Substitutions in a minibinder against a DUF4329 domain-containing protein

The target was a DUF4329 domain-containing protein.

Target sequence: MKIVSVILAAALGAGNPAWAQDTSELQLVKRVFDQLQPISISKNREYCGYIGRDAAGNVAFTKARRGRKGTCVPRDPDELAVVTASYHTHGAYSPNYVNELPSVEDMDGDEAEGIDGWVATPGGRLWYVDTQEMTIHLICDLGCLPADPAFVEGDTGEILPSYRYKALVQKIEEVGG

Starting binder sequence: NDDDDENFERLYEMLSMDLEEAAAALQELLEEIMADDDDDAWSDEQLDLLLEVIYNINRRAQA

All structures were computer models, and the effects on binding were predicted from them rather than measured.

In round 1, the binder received Asp36His, Glu52Gln, Asn58Phe and Gln62Met, and predicted binding was greatly reduced relative to the starting design, which remained the baseline. The variant could not be placed reliably on the target. Originally, Glu52 formed a salt bridge with target Lys63, Asn58 hydrogen-bonded to target Arg31 and Gln35, and Gln62 to target Arg31 and the Val59 backbone. Removing these charged and polar groups together was a plausible cause.

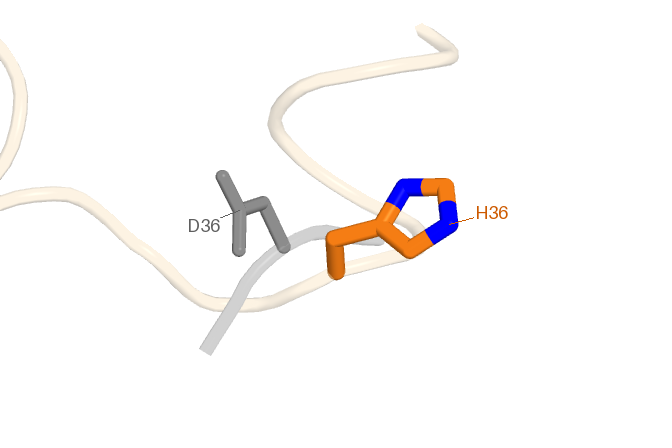
Asp36His overlaid on the baseline pose, with the old side chain gray and the new one orange; target residues, blue in close-ups, are too distant to appear here. Only one of the repeated predictions is pictured each time, with dashes for its possible hydrogen bonds; a bond that most other predictions lack is treated as absent in the text.

Round 2 combined Leu26Val, Asp36Gln, Asp39Leu and Leu50Val. Predicted binding was essentially unchanged, and the baseline was kept. Val26 largely withdrew from target Gln35, but Val50 still lay against target Ile39, now joined by binder Ile33. Leu39 preserved the hydrogen bond to target Lys43, which used the binder's backbone and evidently did not require aspartate.

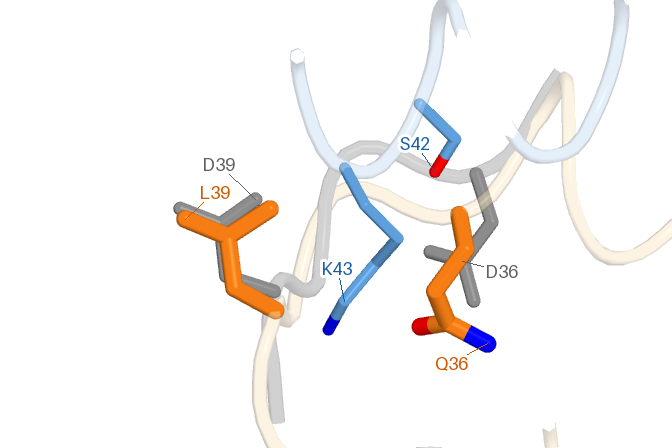
Asp39Leu and Asp36Gln with target Ser42 and Lys43.

Asp44Asn and Leu47Phe, in round 3, reduced predicted binding. Asn44 stayed against target Arg66 but lost the backbone hydrogen bond to it, while Phe47 reached target Ile39 as well as Lys43. Either the loss of an acid beside arginine or the bulk of the ring could have outweighed the added packing.

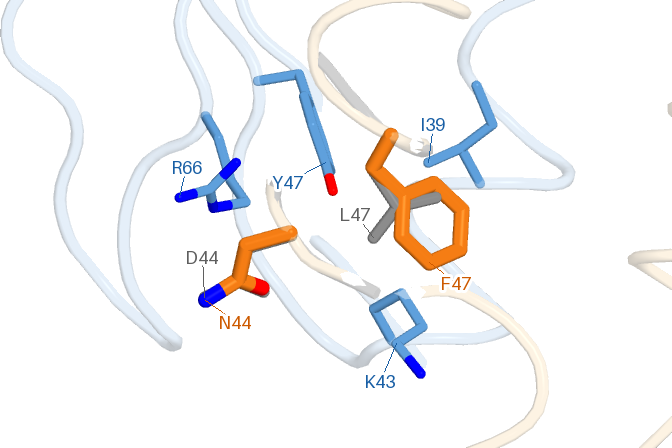
Leu47Phe and Asp44Asn with target Ile39, Lys43, Tyr47 and Arg66.

Round 4 introduced Leu26Val, Asp38Tyr, Asp39Glu and Tyr55Ser, and predicted binding was sharply reduced. Tyr55, on binder helix 3, had covered target Phe61, Thr62 and Lys63, whereas the much smaller serine no longer reached Thr62. The two loop substitutions left their contacts intact and Leu26Val had been tolerated in round 2, so the missing ring seemed the likeliest cause.

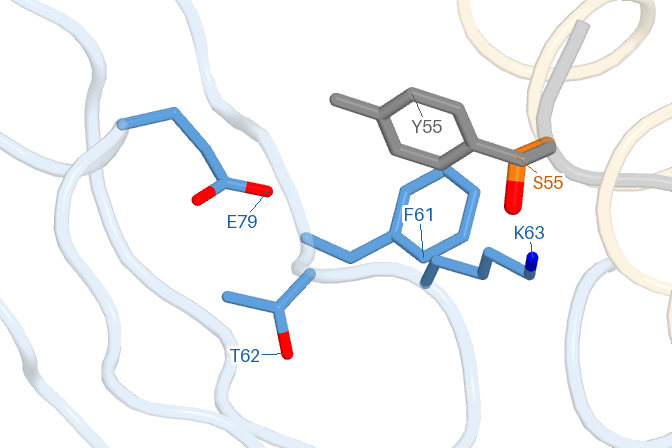
Tyr55Ser with target Phe61, Thr62, Lys63 and Glu79.

Pairing Asp44Asn with Glu52Arg in round 5 greatly reduced predicted binding, and no dependable complex emerged. Arginine put a positive charge where glutamate had paired with target Lys63. Repulsion there may explain why the loss exceeded that of round 3, which shared Asp44Asn.

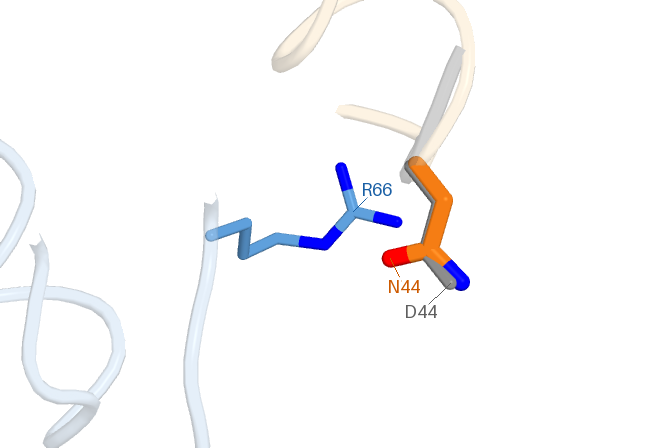
Asp44Asn overlaid on the baseline pose, with target Arg66.

Round 6 tested Leu26Thr, Met34Phe, Asp44His and Ile54Thr. Predicted binding was strongly reduced, and the binder's position became uncertain. Leu26 and Ile54 had both rested against target Gln35, and threonine offers less nonpolar surface and favors helices less. The changes beside target Pro38 (binder position 34) and Arg66 (binder position 44) could also have contributed.

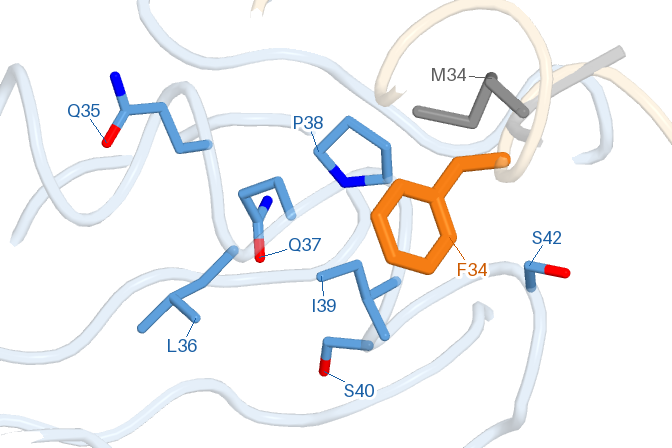
Met34Phe overlaid on the baseline pose, with target Gln35 through Ser40 and Ser42.

With Ile33Met, Glu52Trp, Asn58Phe and Gln62Val in round 7, predicted binding was greatly reduced. Trp52 touched target Lys63 without a salt bridge, Phe58 lay against target Arg31 and Gln35 without hydrogen bonds, and Val62 lost the glutamine's hydrogen bonds. Nonpolar contact apparently could not replace this set of polar pairings.

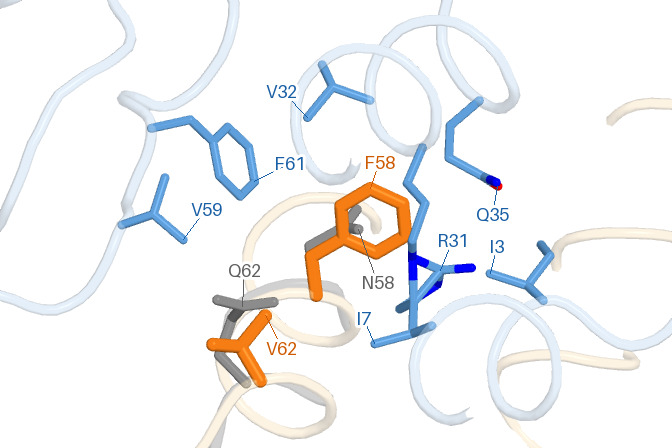
Asn58Phe and Gln62Val with target residues including Arg31, Gln35, Val59 and Phe61.

Round 8 brought Leu26Ser, Asp44Tyr, Leu47Gln and Leu51Trp, with a large reduction in predicted binding and no trustworthy bound structure. Leu51 had fitted against target Tyr47 and Ala64, where tryptophan may have been too large. The variant also exchanged two interface leucines for polar residues and lost an acid beside target Arg66, so no single cause could be assigned.

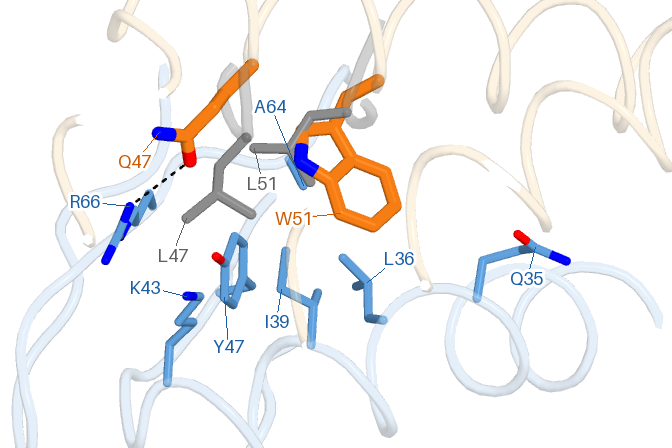
Leu51Trp and Leu47Gln with target residues including Ile39, Lys43, Tyr47 and Ala64.

In round 9, Leu30Tyr, Asp39Leu, Leu47Trp and Tyr55Met severely reduced predicted binding. The new contacts could not be established. Large aromatics might have crowded the target helix where Leu30 had met Gln35, Pro38 and Ile39 and Leu47 had met Lys43, and the binder again lacked its Tyr55 ring.

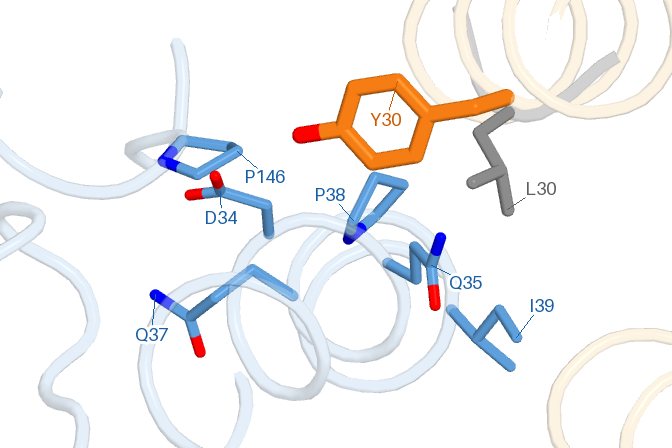
Leu30Tyr overlaid on the baseline pose, with target residues including Gln35, Pro38 and Ile39.

Asp39Glu and Gln62Val left predicted binding about the same in round 10 and were not carried forward. Glu39 kept the backbone hydrogen bond to target Lys43. Val62 traded hydrogen bonds to target Arg31 and Val59 for nonpolar contact with Leu28 and Val59, apparently an even exchange. This suggested that the loss in round 7 arose mainly from its other substitutions.

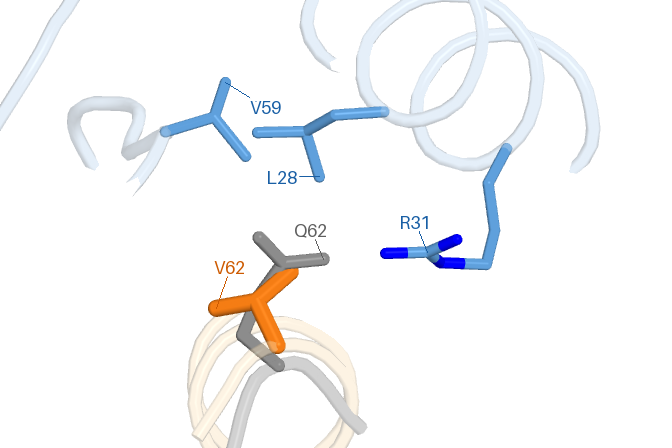
Gln62Val with target Leu28, Arg31 and Val59.

Round 11 comprised Asp36Gln, Trp42Tyr, Asp48Val and Tyr55His. Predicted binding was greatly reduced, and the complex was poorly defined. Binder Asp36 and Trp42 had only grazed the target, so more probable causes were the removal of the salt bridge from Asp48 to target Arg66 and the smaller, more polar ring at position 55.

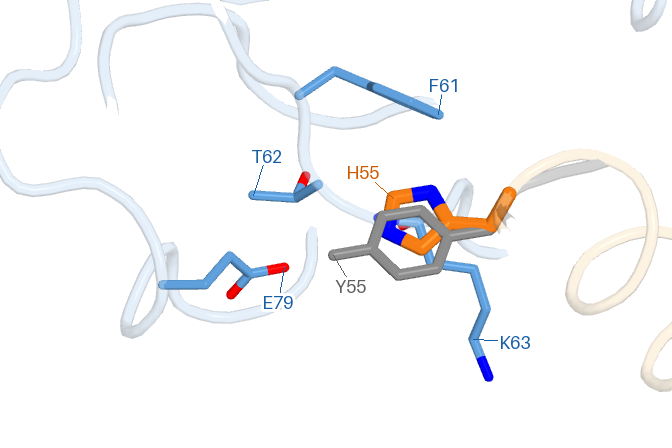
Tyr55His overlaid on the baseline pose, with target Phe61, Thr62, Lys63 and Glu79.

Round 12 combined Met34Ala and Asp39Pro. Predicted binding was improved, and this variant became the baseline. Alanine gave up the methionine's contacts with target Ile41, Pro146 and Pro149 and only brushed Pro38, while Pro39 kept the backbone hydrogen bond to target Lys43. Elsewhere, binder Asp44 gained a salt bridge with target Arg45, and binder Leu47 reached target Ile39. Contacts at the substituted sites did not explain the gain, although proline may have stiffened the loop and alanine suits a helix.

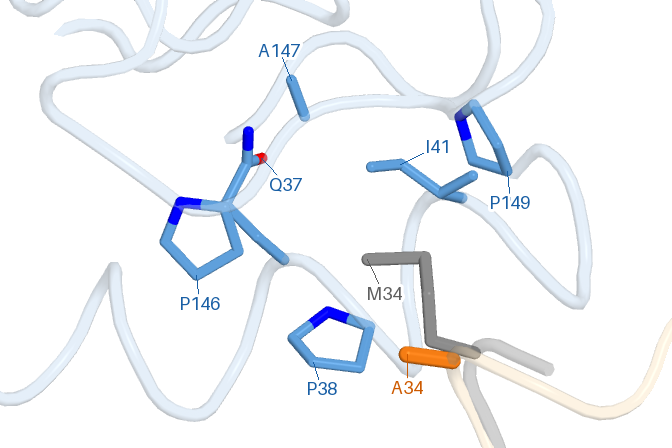
Met34Ala with target residues including Pro38, Ile41, Pro146 and Pro149.

Applied to the new baseline in round 13, Leu30Val, Ala34Gln, Glu52Ala and Gln62Leu greatly reduced predicted binding. No reliable bound arrangement was found. Alanine could not maintain the salt bridge from position 52 to target Lys63, and Val30 may have been too short to follow leucine onto target Gln35 and Ile39.

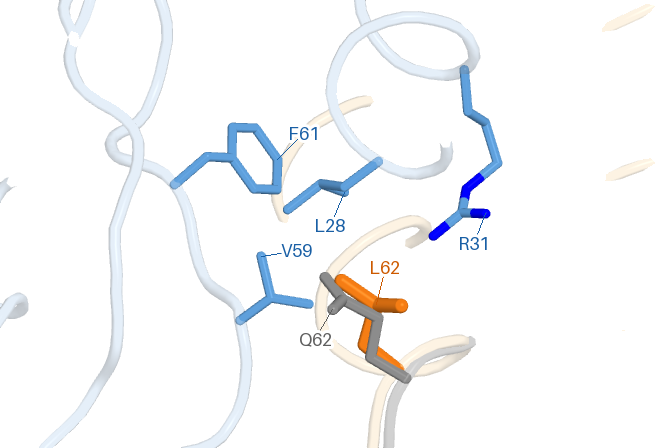
Gln62Leu overlaid on the baseline pose, with target Leu28, Arg31, Val59 and Phe61.

Round 14 introduced Ile33Val, Ala34Leu, Leu51Met and Tyr55Phe, and predicted binding was sharply reduced. Yet Leu34 reached target Pro38, Ile41 and Pro149, and Met51 spread onto target Leu36, Ile39 and Lys63. Phe55 kept the ring contacts but lacked the hydroxyl that, in this baseline, hydrogen-bonded to target Glu79, and binder Leu47 lost contact with target Ile39. These losses may have mattered more than the broader packing.

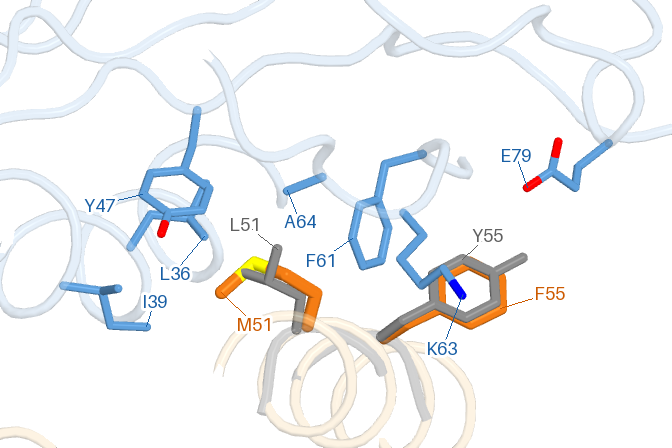
Leu51Met and Tyr55Phe with target residues including Ile39, Tyr47, Phe61 and Glu79.

After Leu26Phe, Leu50Ile, Leu51Glu and Tyr55Val in round 15, predicted binding was greatly reduced and the binder had no well-defined placement. Glu51 would have put a charge into the leucine's site against target Tyr47 and Ala64, probably at a cost in desolvation. Val55 was also unlikely to span the surface that tyrosine had covered.

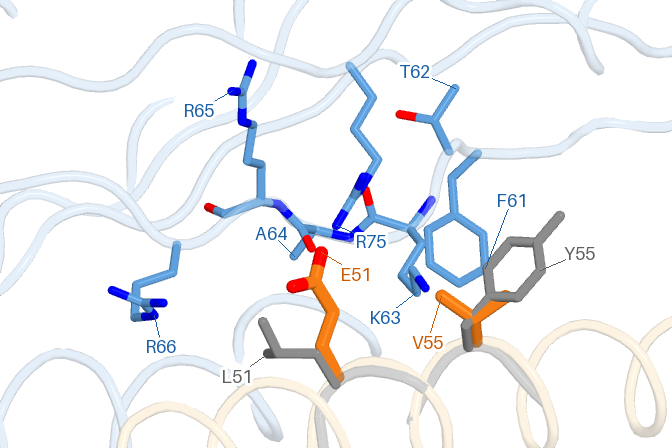
Leu51Glu and Tyr55Val overlaid on the baseline pose, with target Phe61 through Arg66 and Arg75.

Round 16 paired Leu50Phe with Ile54Leu, which strongly reduced predicted binding. Phe50 remained on target Ile39, and Leu54 extended from target Gln35 to Leu36 and Phe61. Other contacts appeared, but binder Leu30 lost target Ile39 and binder Asp44 lost its salt bridge with target Arg45. The new shapes may have shifted the helices, though the contacts did not clearly account for so large an effect.

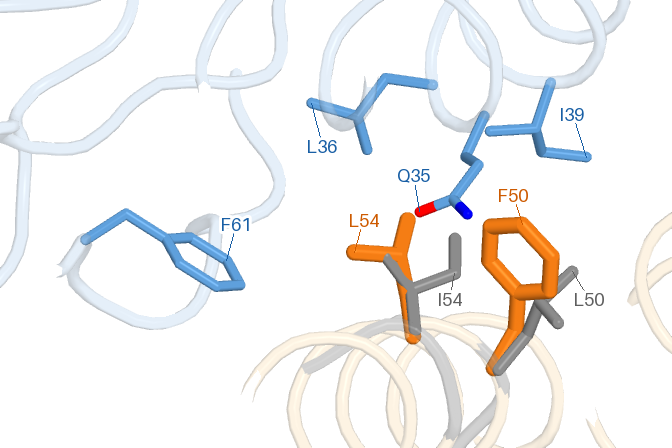
Ile54Leu and Leu50Phe with target Gln35, Leu36, Ile39 and Phe61.

With Leu30Met and Ile54Val in round 17, predicted binding was reduced. Met30 kept target Gln35 but exchanged Ile39 for Pro38, and the smaller Val54 still touched target Gln35. As in round 16, separation of binder position 30 from target Ile39 was a possible cause, but both variants had also altered Ile54.

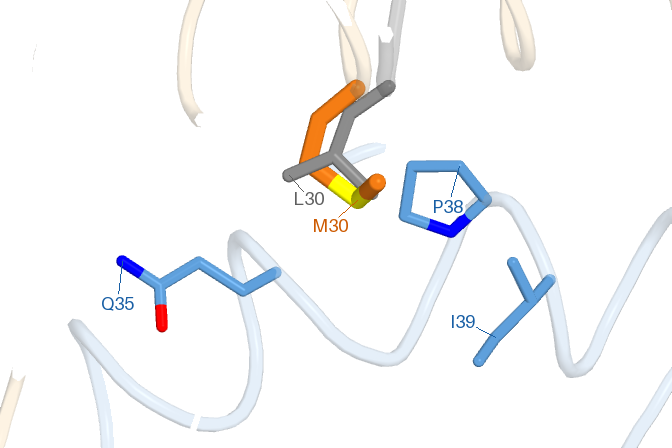
Leu30Met with target Gln35, Pro38 and Ile39.

Round 18 tested Ala23Gln, Leu30Ile, Leu47Ile and Gln62Leu. Predicted binding was improved, and all four were kept. Ile30 added target Pro38 while retaining Gln35 and Ile39, and Ile47 added target Tyr47 to Ile39 and Lys43. Leu62 lay against target Leu28 and Val59, giving up a hydrogen bond, while Gln23 made no persistent contact. Closer nonpolar packing probably outweighed the lost salt bridge between binder Asp44 and target Arg45, although no substitution could be credited alone.

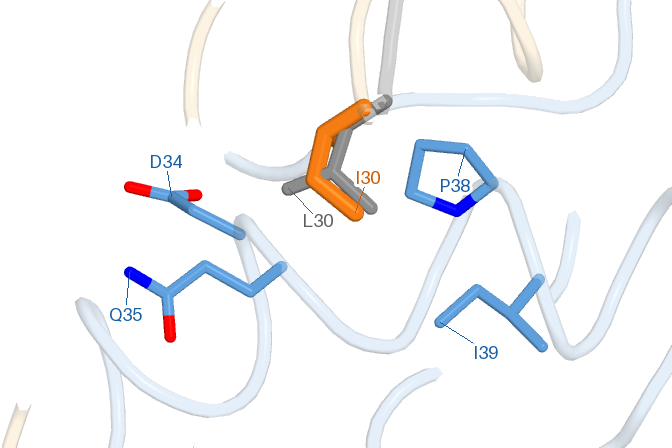
Leu30Ile with target Asp34, Gln35, Pro38 and Ile39.

The round 18 variant was the best overall, with a confidently modelled interface and better predicted binding than the starting design. It carried Ala23Gln, Leu30Ile, Met34Ala, Asp39Pro, Leu47Ile and Gln62Leu.

Final binder sequence: NDDDDENFERLYEMLSMDLEEAQAALQELIEEIAADDDPDAWSDEQIDLLLEVIYNINRRALA

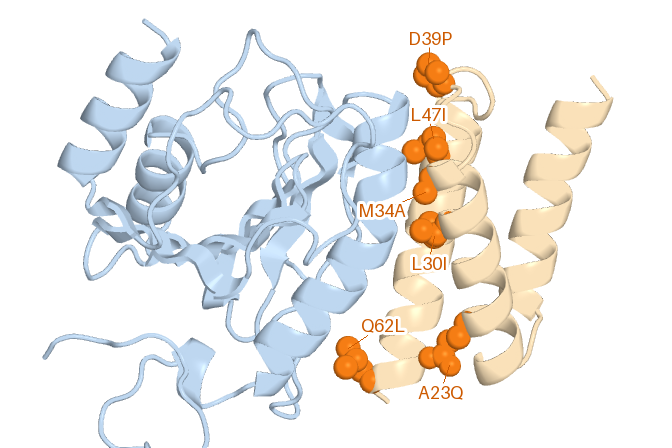
The final complex, with the target pale blue, the binder pale orange and side chains that differ from the start as orange spheres.

Overall, the predictions favored medium-sized aliphatic side chains along the target helix from Gln35 to Lys43, supplied by binder Leu26, Ile30, Ile33, Ile47, Leu50 and Ile54, with Leu51 against target Tyr47 and Ala64. Around this core they favored acids facing the target's basic residues (Asp44 and Asp48 at Arg66, Glu52 at Lys63), Asn58 hydrogen-bonded to target Arg31 and Gln35, and Tyr55 across target Phe61 to Lys63. Binder Ala34 and Pro39 were favored as a pair, although position 39 bonded through its backbone and tolerated varied side chains. Position 62 accepted valine or leucine beside target Leu28 and Val59.

The predictions disfavored variants that removed those interface acids, replaced Leu51, Ile54, Tyr55 or Asn58, or placed aromatic rings at binder positions 30, 47 or 50. Because substitutions were always made in groups, these preferences remained inferences, but matching shape and charge appeared to matter more than touching additional target residues.